# Substitutions in a minibinder against a MerR family regulator

The surface covered by this binder is largely helical. It combines positively charged arginines, a pair of neighbouring tryptophans and a loop bearing methionines, and it belongs to a MerR family transcriptional regulator from Actinomycetes.

Target sequence: MSTRTPASPGRSIGEVAGRFDVAVSTLRWWERCGLLTPARLSGRRVYDDADIRRIALIQLLQKTAMMSLPEISALLDGTGKDQDWRTAVGARVAECEAQLARLTAAHAYLTHLLSCPNDHPTDQCPHLAEEIGTYLATGRVPAPPDSAGDTPVA

Starting binder, 86 residues: GMSPDQRETAEDALAAAEALVKQGNPVARRTAERLRSILRRGLVPSYRAQVLGFIPILAKQAAADPENEDLDMVVALLKEIADDIQ

Here is the predicted structure of the unmutated complex.
Amino acid sequence: MSTRTPASPGRSIGEVAGRFDVAVSTLRWWERCGLLTPARLSGRRVYDDADIRRIALIQLLQKTAMMSLPEISALLDGTGKDQDWRTAVGARVAECEAQLARLTAAHAYLTHLLSCPNDHPTDQCPHLAEEIGTYLATGRVPAPPDSAGDTPVA
Amino acid sequence: GMSPDQRETAEDALAAAEALVKQGNPVARRTAERLRSILRRGLVPSYRAQVLGFIPILAKQAAADPENEDLDMVVALLKEIADDIQ
């Protein structure tokens, strides 16, 4: 008999699900996707420290990098040896760049709207009324006006 | 009856379908209802056709939203359930 207490058993799926605030079904799905390979003890899944670190990594990539499970799988399996991971990460970067462009445009638009002197800009702002008119006439959302503007005469 | 693995699959498919209902997916409500029936009554042969009917609709949605983990999960698990009926 070992002089230690029995080796700390791996955590159950319920404990892991609770710890990471994920559904048990999500953990089993990650296993089906090949992202996790927990051991079995008497037919039950047990998660050791390496499994815990891997679950934390998967969540970090989902929440911080906004990566999908296929992208995460490509990254985890293909480090340096699977060119699919560079394609997956590159596509994620391109999507991030597109989102940044959309947010930058929205920020510029809202900042310009805040420069409007009217209390009710949706009803009173002539720049917004012009943009609405352009959209209705062309079917295209106009670019925000740039900051170098003509001074109105009239 | 269902084997423990088959029950687990149905439970996970139901969890994914219920998440999709919260996201406003109308097919997911009927999918969840069928999965609840499967969990209560087992893999009744008459359920196969309806399960097969949900799959292409949800798969099209999954293709249009590849980042939706719940759509991928429910499609994959419904396919397994349909294969297990019979």

All structures and binding effects described here were computed by a model, and none was measured at the bench.

In the starting design, the binder's first helix placed Glu8, Thr9 and Asp12 against target Ser25, Arg28, Arg32 and Arg45. Its fourth helix presented Glu69, Met73, Ala76, Leu77 and Glu80 to target Trp29, Trp30, Arg32, Gln62 and Leu69, while Glu67, in a loop, reached target Arg92. Each variant was made from and compared with the baseline, meaning the best design up to that point.

## 1. Positions 8, 11, 76 and 80

The first variant changed glutamate 8 to aspartate, glutamate 11 to phenylalanine, alanine 76 to serine and glutamate 80 to phenylalanine. It was predicted to bind much more weakly. In the baseline, binder Glu8 formed salt bridges with target Arg28 and Arg45, and binder Glu80 paired with target Arg32. Shortening one acid and removing the other may have undermined this charge pairing, but the variant could not be placed reliably, and no substitution could be singled out.

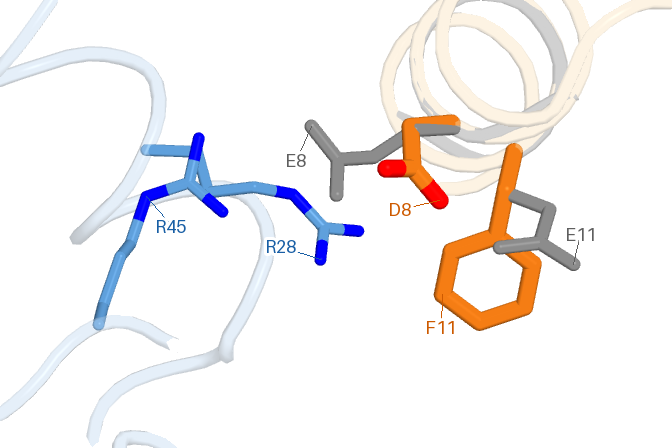
Binder glutamate 8 to aspartate and glutamate 11 to phenylalanine, overlaid on the baseline pose, with old side chains gray, new ones orange, and target Arg28 and Arg45 blue. In every panel, a dashed line is a polar contact in that particular model; the text follows the consensus of the predictions, so the two can differ.

## 2. Position 15

Changing alanine 15 to serine left predicted binding essentially unchanged. The alanine only grazed target Ser25, whereas the new hydroxyl formed a hydrogen bond with it. Such a bond often gains little, because both partners give up similar bonds to water. The starting design remained the baseline.

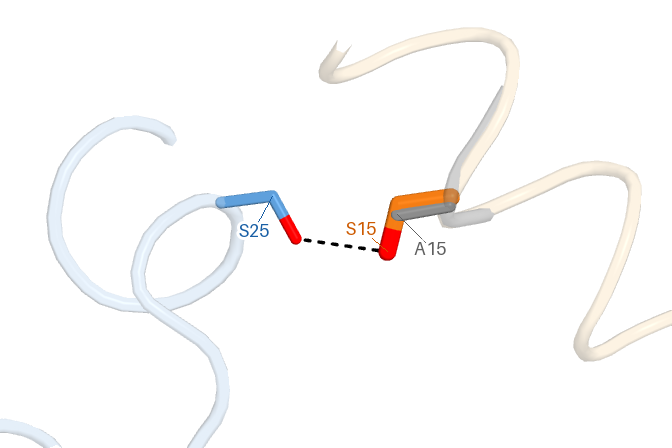
Binder alanine 15 to serine, beside target Ser25.

## 3. Positions 2, 9, 73 and 74

Methionine 2 to leucine, threonine 9 to isoleucine, methionine 73 to lysine and valine 74 to leucine were together predicted to impair binding. Binder positions 2 and 74 had no stable contact with the target. Isoleucine could not supply the side-chain hydrogen bond that Thr9 made to target Arg32, and lysine put a charge where Met73 had rested against target Trp29. Either could have mattered, though the model gave no dependable arrangement to inspect.

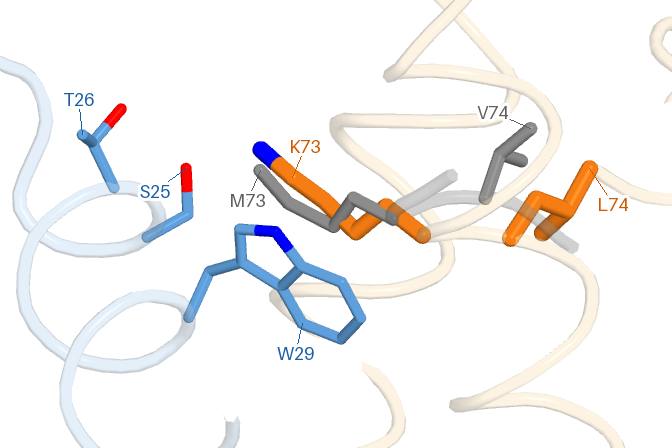
Binder methionine 73 to lysine and valine 74 to leucine, with target Ser25, Thr26 and Trp29.

## 4. Position 67

With glutamate 67 changed to tyrosine, the design was predicted to bind much more tightly. The glutamate had formed a salt bridge with target Arg92. The tyrosine lay against target Met66, Met67, Ser68, Glu71 and Arg92, and made a hydrogen bond to Glu71. Covering the methionine-bearing loop with a broad ring probably outweighed both the lost ion pair and a lost contact between binder Glu69 and target Trp29. This variant became the baseline.

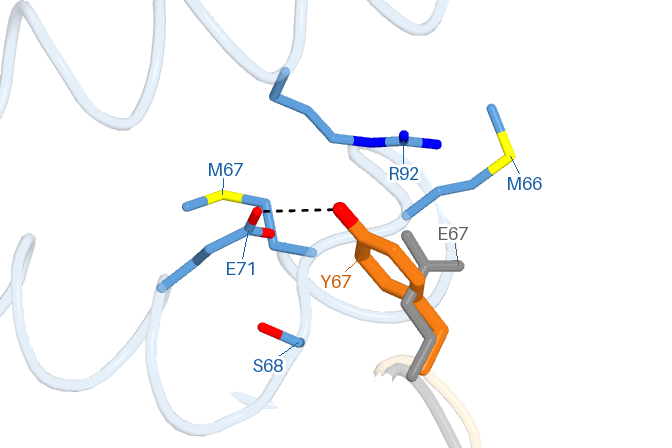
Binder glutamate 67 to tyrosine, with target Met66, Met67, Ser68, Glu71 and Arg92.

## 5. Positions 12, 15, 69 and 77

This variant combined aspartate 12 to phenylalanine, alanine 15 to proline, glutamate 69 to glutamine and leucine 77 to glutamate. The predicted effect was strongly negative, and its position on the target was uncertain. It removed the acid that paired with target Arg28 and altered the group that hydrogen-bonded to target Trp30 and Gln62. Proline, which lacks a backbone amide hydrogen, may also have disturbed the binder's first helix. These possible costs could not be separated.

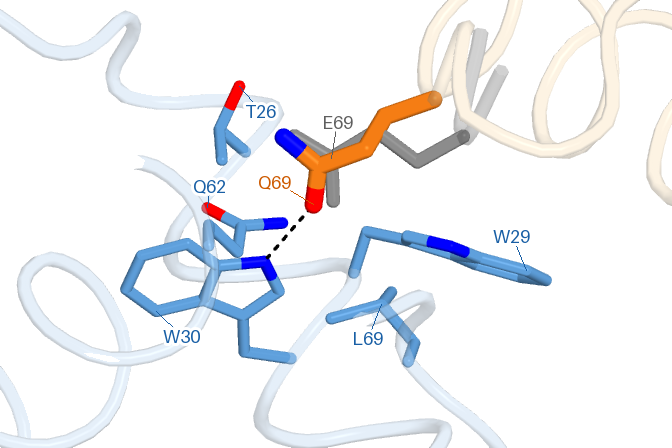
Binder glutamate 69 to glutamine, with target Thr26, Trp29, Trp30, Gln62 and Leu69.

## 6. Positions 19, 53, 67 and 85

Alanine 19 to arginine, glycine 53 to alanine, tyrosine 67 to arginine and isoleucine 85 to methionine were jointly predicted to improve binding. Binder Arg19 reached target Ser25 with a hydrogen bond, where alanine had made no lasting contact. Binder Arg67 still lay along target Met66, Met67 and Ser68, although it lost the bond to Glu71 and brought a positive charge near Arg92 of the target.

Binder positions 53 and 85 stayed out of steady contact, though alanine generally suits a helix better than glycine. The gain could not be assigned to any one substitution, and all four entered the new baseline.

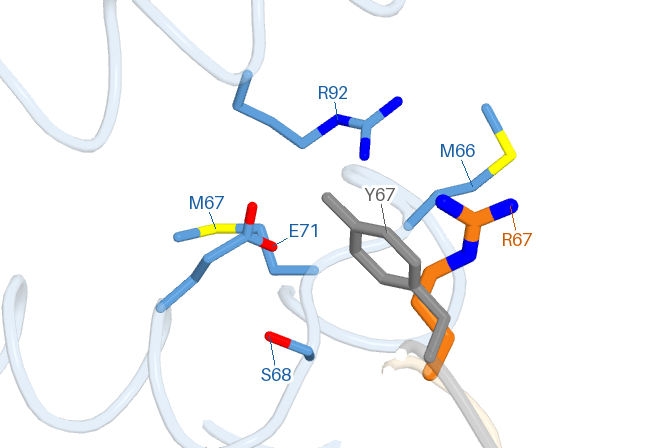
Binder tyrosine 67 to arginine, with target Met66, Met67, Ser68, Glu71 and Arg92.

## 7. Positions 9, 31, 72 and 73

A variant carrying threonine 9 to isoleucine, threonine 31 to valine, aspartate 72 to glycine and methionine 73 to isoleucine was expected to be a much weaker binder. Binder Ile9 merely brushed target Arg32, without the former hydrogen bond. Binder Ile73 retained contact with target Trp29 but not Ser25, which the methionine also touched in this baseline. Contacts at binder positions 31 and 72 were unchanged, although glycine may have loosened the fourth helix. Several costs may have added up.

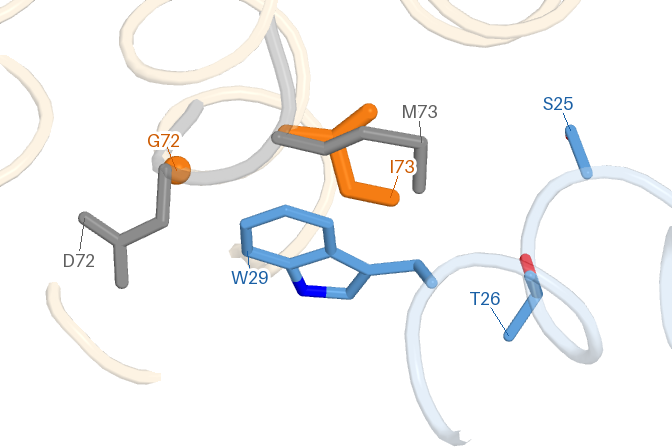
Binder methionine 73 to isoleucine and aspartate 72 to glycine, with target Ser25, Thr26 and Trp29.

## 8. Positions 8, 73, 77 and 80

Changing glutamate 8 to aspartate, methionine 73 to leucine, leucine 77 to histidine and glutamate 80 to lysine made binding far less likely, by the model. The shorter binder Asp8 kept its salt bridge to target Arg28 but no longer reached Arg45. Target Arg32 lost its salt bridge to binder position 80 and its hydrogen bond to binder Thr9. Binder Leu73 lost contact with target Ser25, while binder His77 gained contact with target Trp29. Poorer pairing with the arginines was a plausible cause, though not an isolated one.

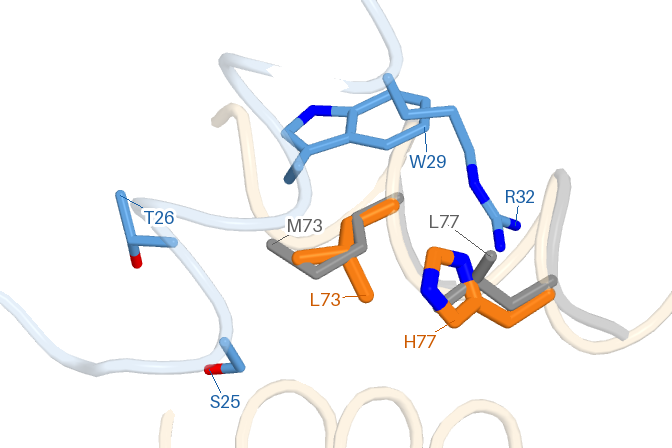
Binder methionine 73 to leucine and leucine 77 to histidine, with target Ser25, Thr26, Trp29 and Arg32.

## 9. Position 69

Glutamate 69 to tyrosine was predicted to impair binding severely. The glutamate had hydrogen-bonded to target Trp30 and Gln62 while resting against Leu69. The tyrosine instead leaned on target Gln62 and bonded to the backbone of target Met67. Elsewhere, binder Arg67 lost contact with target Ser68, and binder Leu77 gained contact with target Trp29. The new interactions apparently could not replace a carboxylate well placed to accept hydrogen bonds.

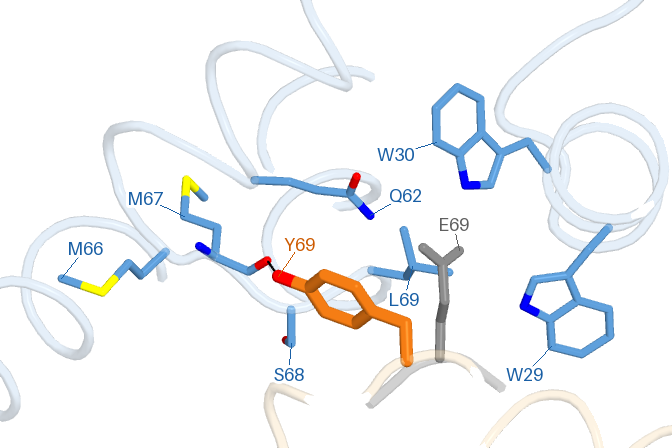
Binder glutamate 69 to tyrosine, with target residues including Trp30, Gln62, Met67 and Leu69.

## 10. Position 12

The predicted effect of aspartate 12 to tryptophan was large and negative. Binder Asp12 had touched target Ser25 and formed a salt bridge with target Arg28, whereas the variant had no well-defined placement. Loss of the charge, the bulk of the indole ring, or both could explain the result.

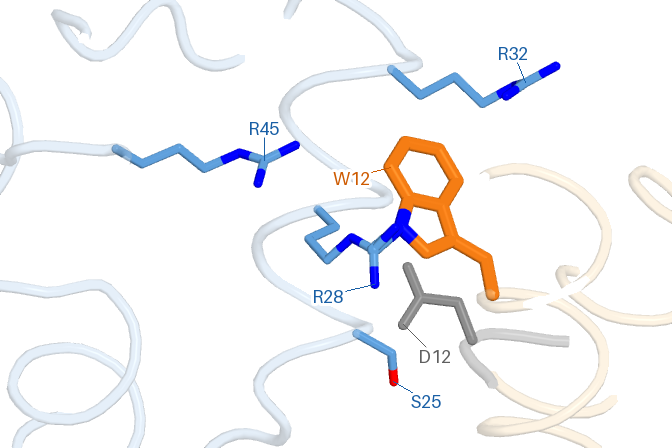
Binder aspartate 12 to tryptophan, with target Ser25, Arg28, Arg32 and Arg45.

## 11. Position 67

Changing arginine 67 to aspartate gave a variant predicted to bind far more weakly. The aspartate formed a salt bridge with target Arg92, but it gave up contact with target Met66, Met67 and Ser68 and sat near the like charge of target Glu71. As in variant 4, covering this loop appeared more valuable than pairing with the nearby arginine.

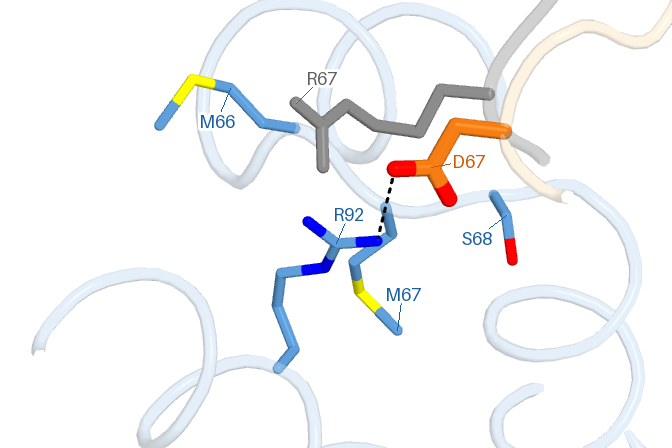
Binder arginine 67 to aspartate, with target Met66, Met67, Ser68 and Arg92.

## 12. Position 73

Methionine 73 to glutamine was expected to yield a weaker binder. The methionine had nestled against target Ser25 and Trp29. Glutamine still met the tryptophan and made a hydrogen bond to the serine's backbone. The two side chains are similar in length, so the cost of stripping water from a polar amide may have exceeded what that bond repaid.

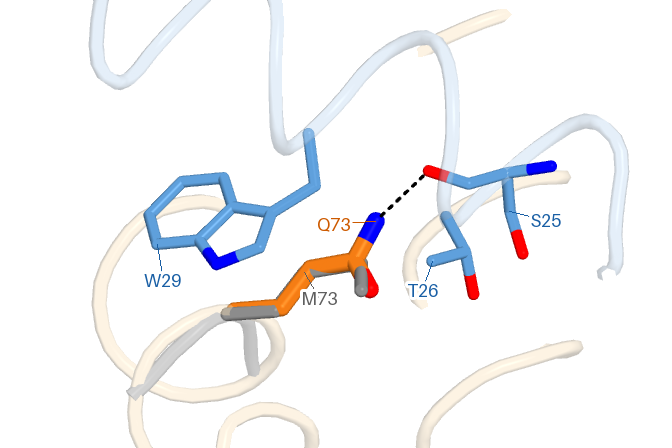
Binder methionine 73 to glutamine, with target Ser25, Thr26 and Trp29.

## 13. Position 69

After glutamate 69 was changed to isoleucine, the model judged the design much less likely to bind. No trustworthy complex emerged. A hydrocarbon side chain cannot accept hydrogen bonds from target Trp30 and Gln62, which probably left those groups without their partner.

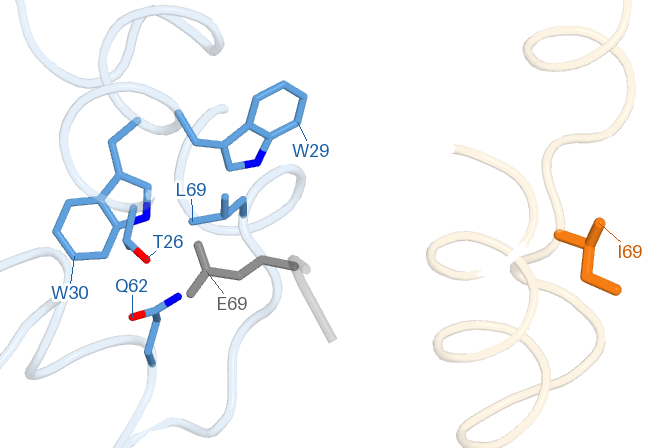
Binder glutamate 69 to isoleucine, overlaid on the baseline pose, with target Thr26, Trp29, Trp30, Gln62 and Leu69.

## 14. Position 69

Glutamate 69 to valine was predicted to impair binding greatly, and the binder's placement was again unresolved. Valine is smaller than isoleucine but equally unable to bond with target Trp30 and Gln62. With tyrosine also faring poorly, the missing carboxylate seemed a better explanation than size alone.

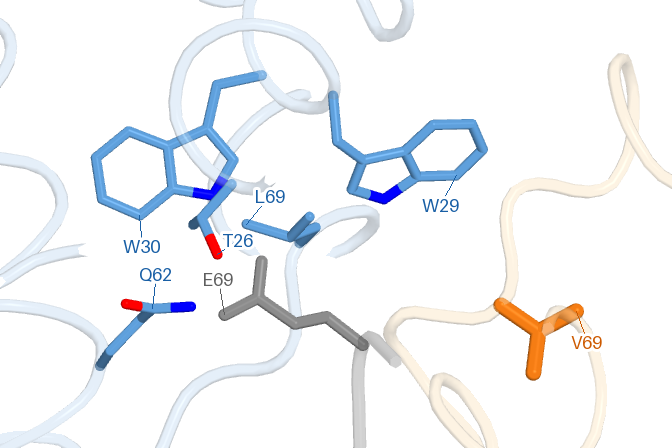
Binder glutamate 69 to valine, overlaid on the baseline pose, with target Thr26, Trp29, Trp30, Gln62 and Leu69.

## 15. Positions 9, 66, 67 and 76

Threonine 9 to phenylalanine, proline 66 to leucine, arginine 67 to glutamate and alanine 76 to tryptophan had a strongly negative predicted effect. Large rings replaced small side chains facing target Arg32 and Trp29, and may have crowded the interface. The binder's loop also lost a stiffening proline and regained an acid at position 67. Without a reliable complex, these explanations remained tentative.

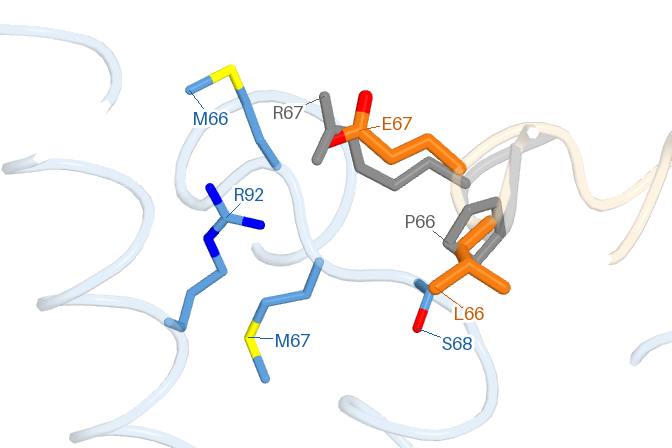
Binder arginine 67 to glutamate and proline 66 to leucine, overlaid on the baseline pose, with target Met66, Met67, Ser68 and Arg92.

## 16. Positions 9, 69, 73 and 76

This variant changed threonine 9 to glutamate, glutamate 69 to valine, methionine 73 to glutamine and alanine 76 to methionine. It was predicted to bind much more weakly, and its contacts could not be read with confidence. Binder Val69 and Gln73 had each been unfavorable alone, and the accompanying substitutions opposite target Arg32 and Trp29 did not rescue them.

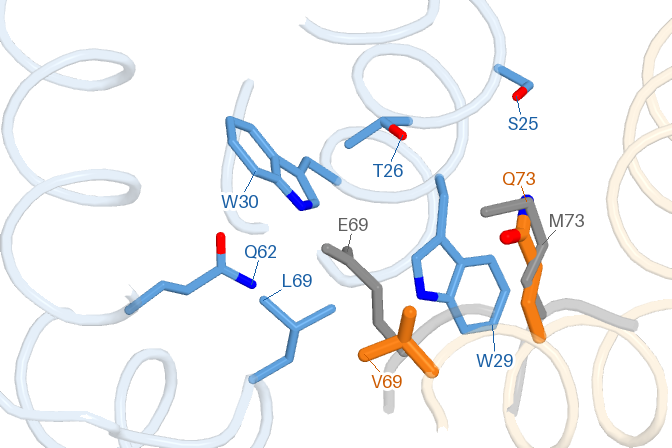
Binder glutamate 69 to valine and methionine 73 to glutamine, with target residues including Ser25, Trp29, Trp30 and Gln62.

## 17. Positions 15, 69, 72 and 80

Alanine 15 to glutamate, glutamate 69 to leucine, aspartate 72 to alanine and glutamate 80 to histidine produced a design expected to be a far weaker binder. The model did not settle on a placement. Binder positions 15 and 72 had only skimmed the target, so loss of the acids facing target Trp30, Gln62 and Arg32 was the readier, though unproven, explanation.

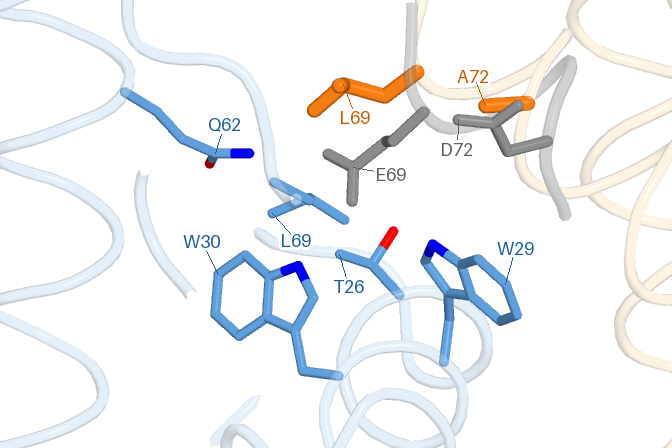
Binder glutamate 69 to leucine and aspartate 72 to alanine, with target Thr26, Trp29, Trp30, Gln62 and Leu69.

## The best design and what the predictions favored

Variant 6 was the best overall and was predicted to bind much more tightly than the start, with a confidently modelled interface. It differed from the start by Arg19, Ala53, Arg67 and Met85.

Final binder: GMSPDQRETAEDALAAAERLVKQGNPVARRTAERLRSILRRGLVPSYRAQVLAFIPILAKQAAADPRNEDLDMVVALLKEIADDMQ

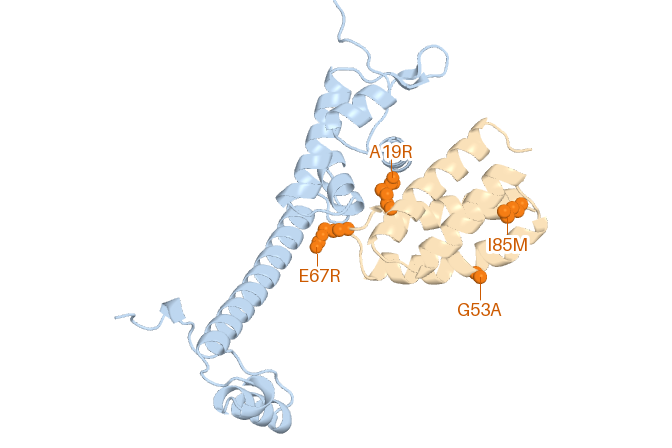
The final complex, with the target pale blue, the binder pale orange and side chains that differ from the start as orange spheres.

The predictions most consistently favored glutamate at binder position 69, bonded to target Trp30 and Gln62. At position 67 they favored a long or broad side chain, arginine or tyrosine, that could cover target Met66, Met67 and Ser68. Those two were never compared in isolation. Single substitutions also supported keeping binder Asp12 opposite target Arg28 and the flexible, nonpolar binder Met73 against target Trp29.

Evidence for other positions came only from combined substitutions. It pointed toward keeping binder Glu8 and Glu80 as acidic partners for the target's arginines, Thr9 as a hydrogen-bond partner, and Ala76 and Leu77 as nonpolar contacts, with Arg19 a possible addition.

The predictions disfavored nonpolar or aromatic replacements at binder position 69, acids at 67, tryptophan at 12 and a polar amide at 73. A new hydrogen bond or salt bridge was not enough by itself, particularly when it came at the expense of nonpolar contact or an existing polar partnership.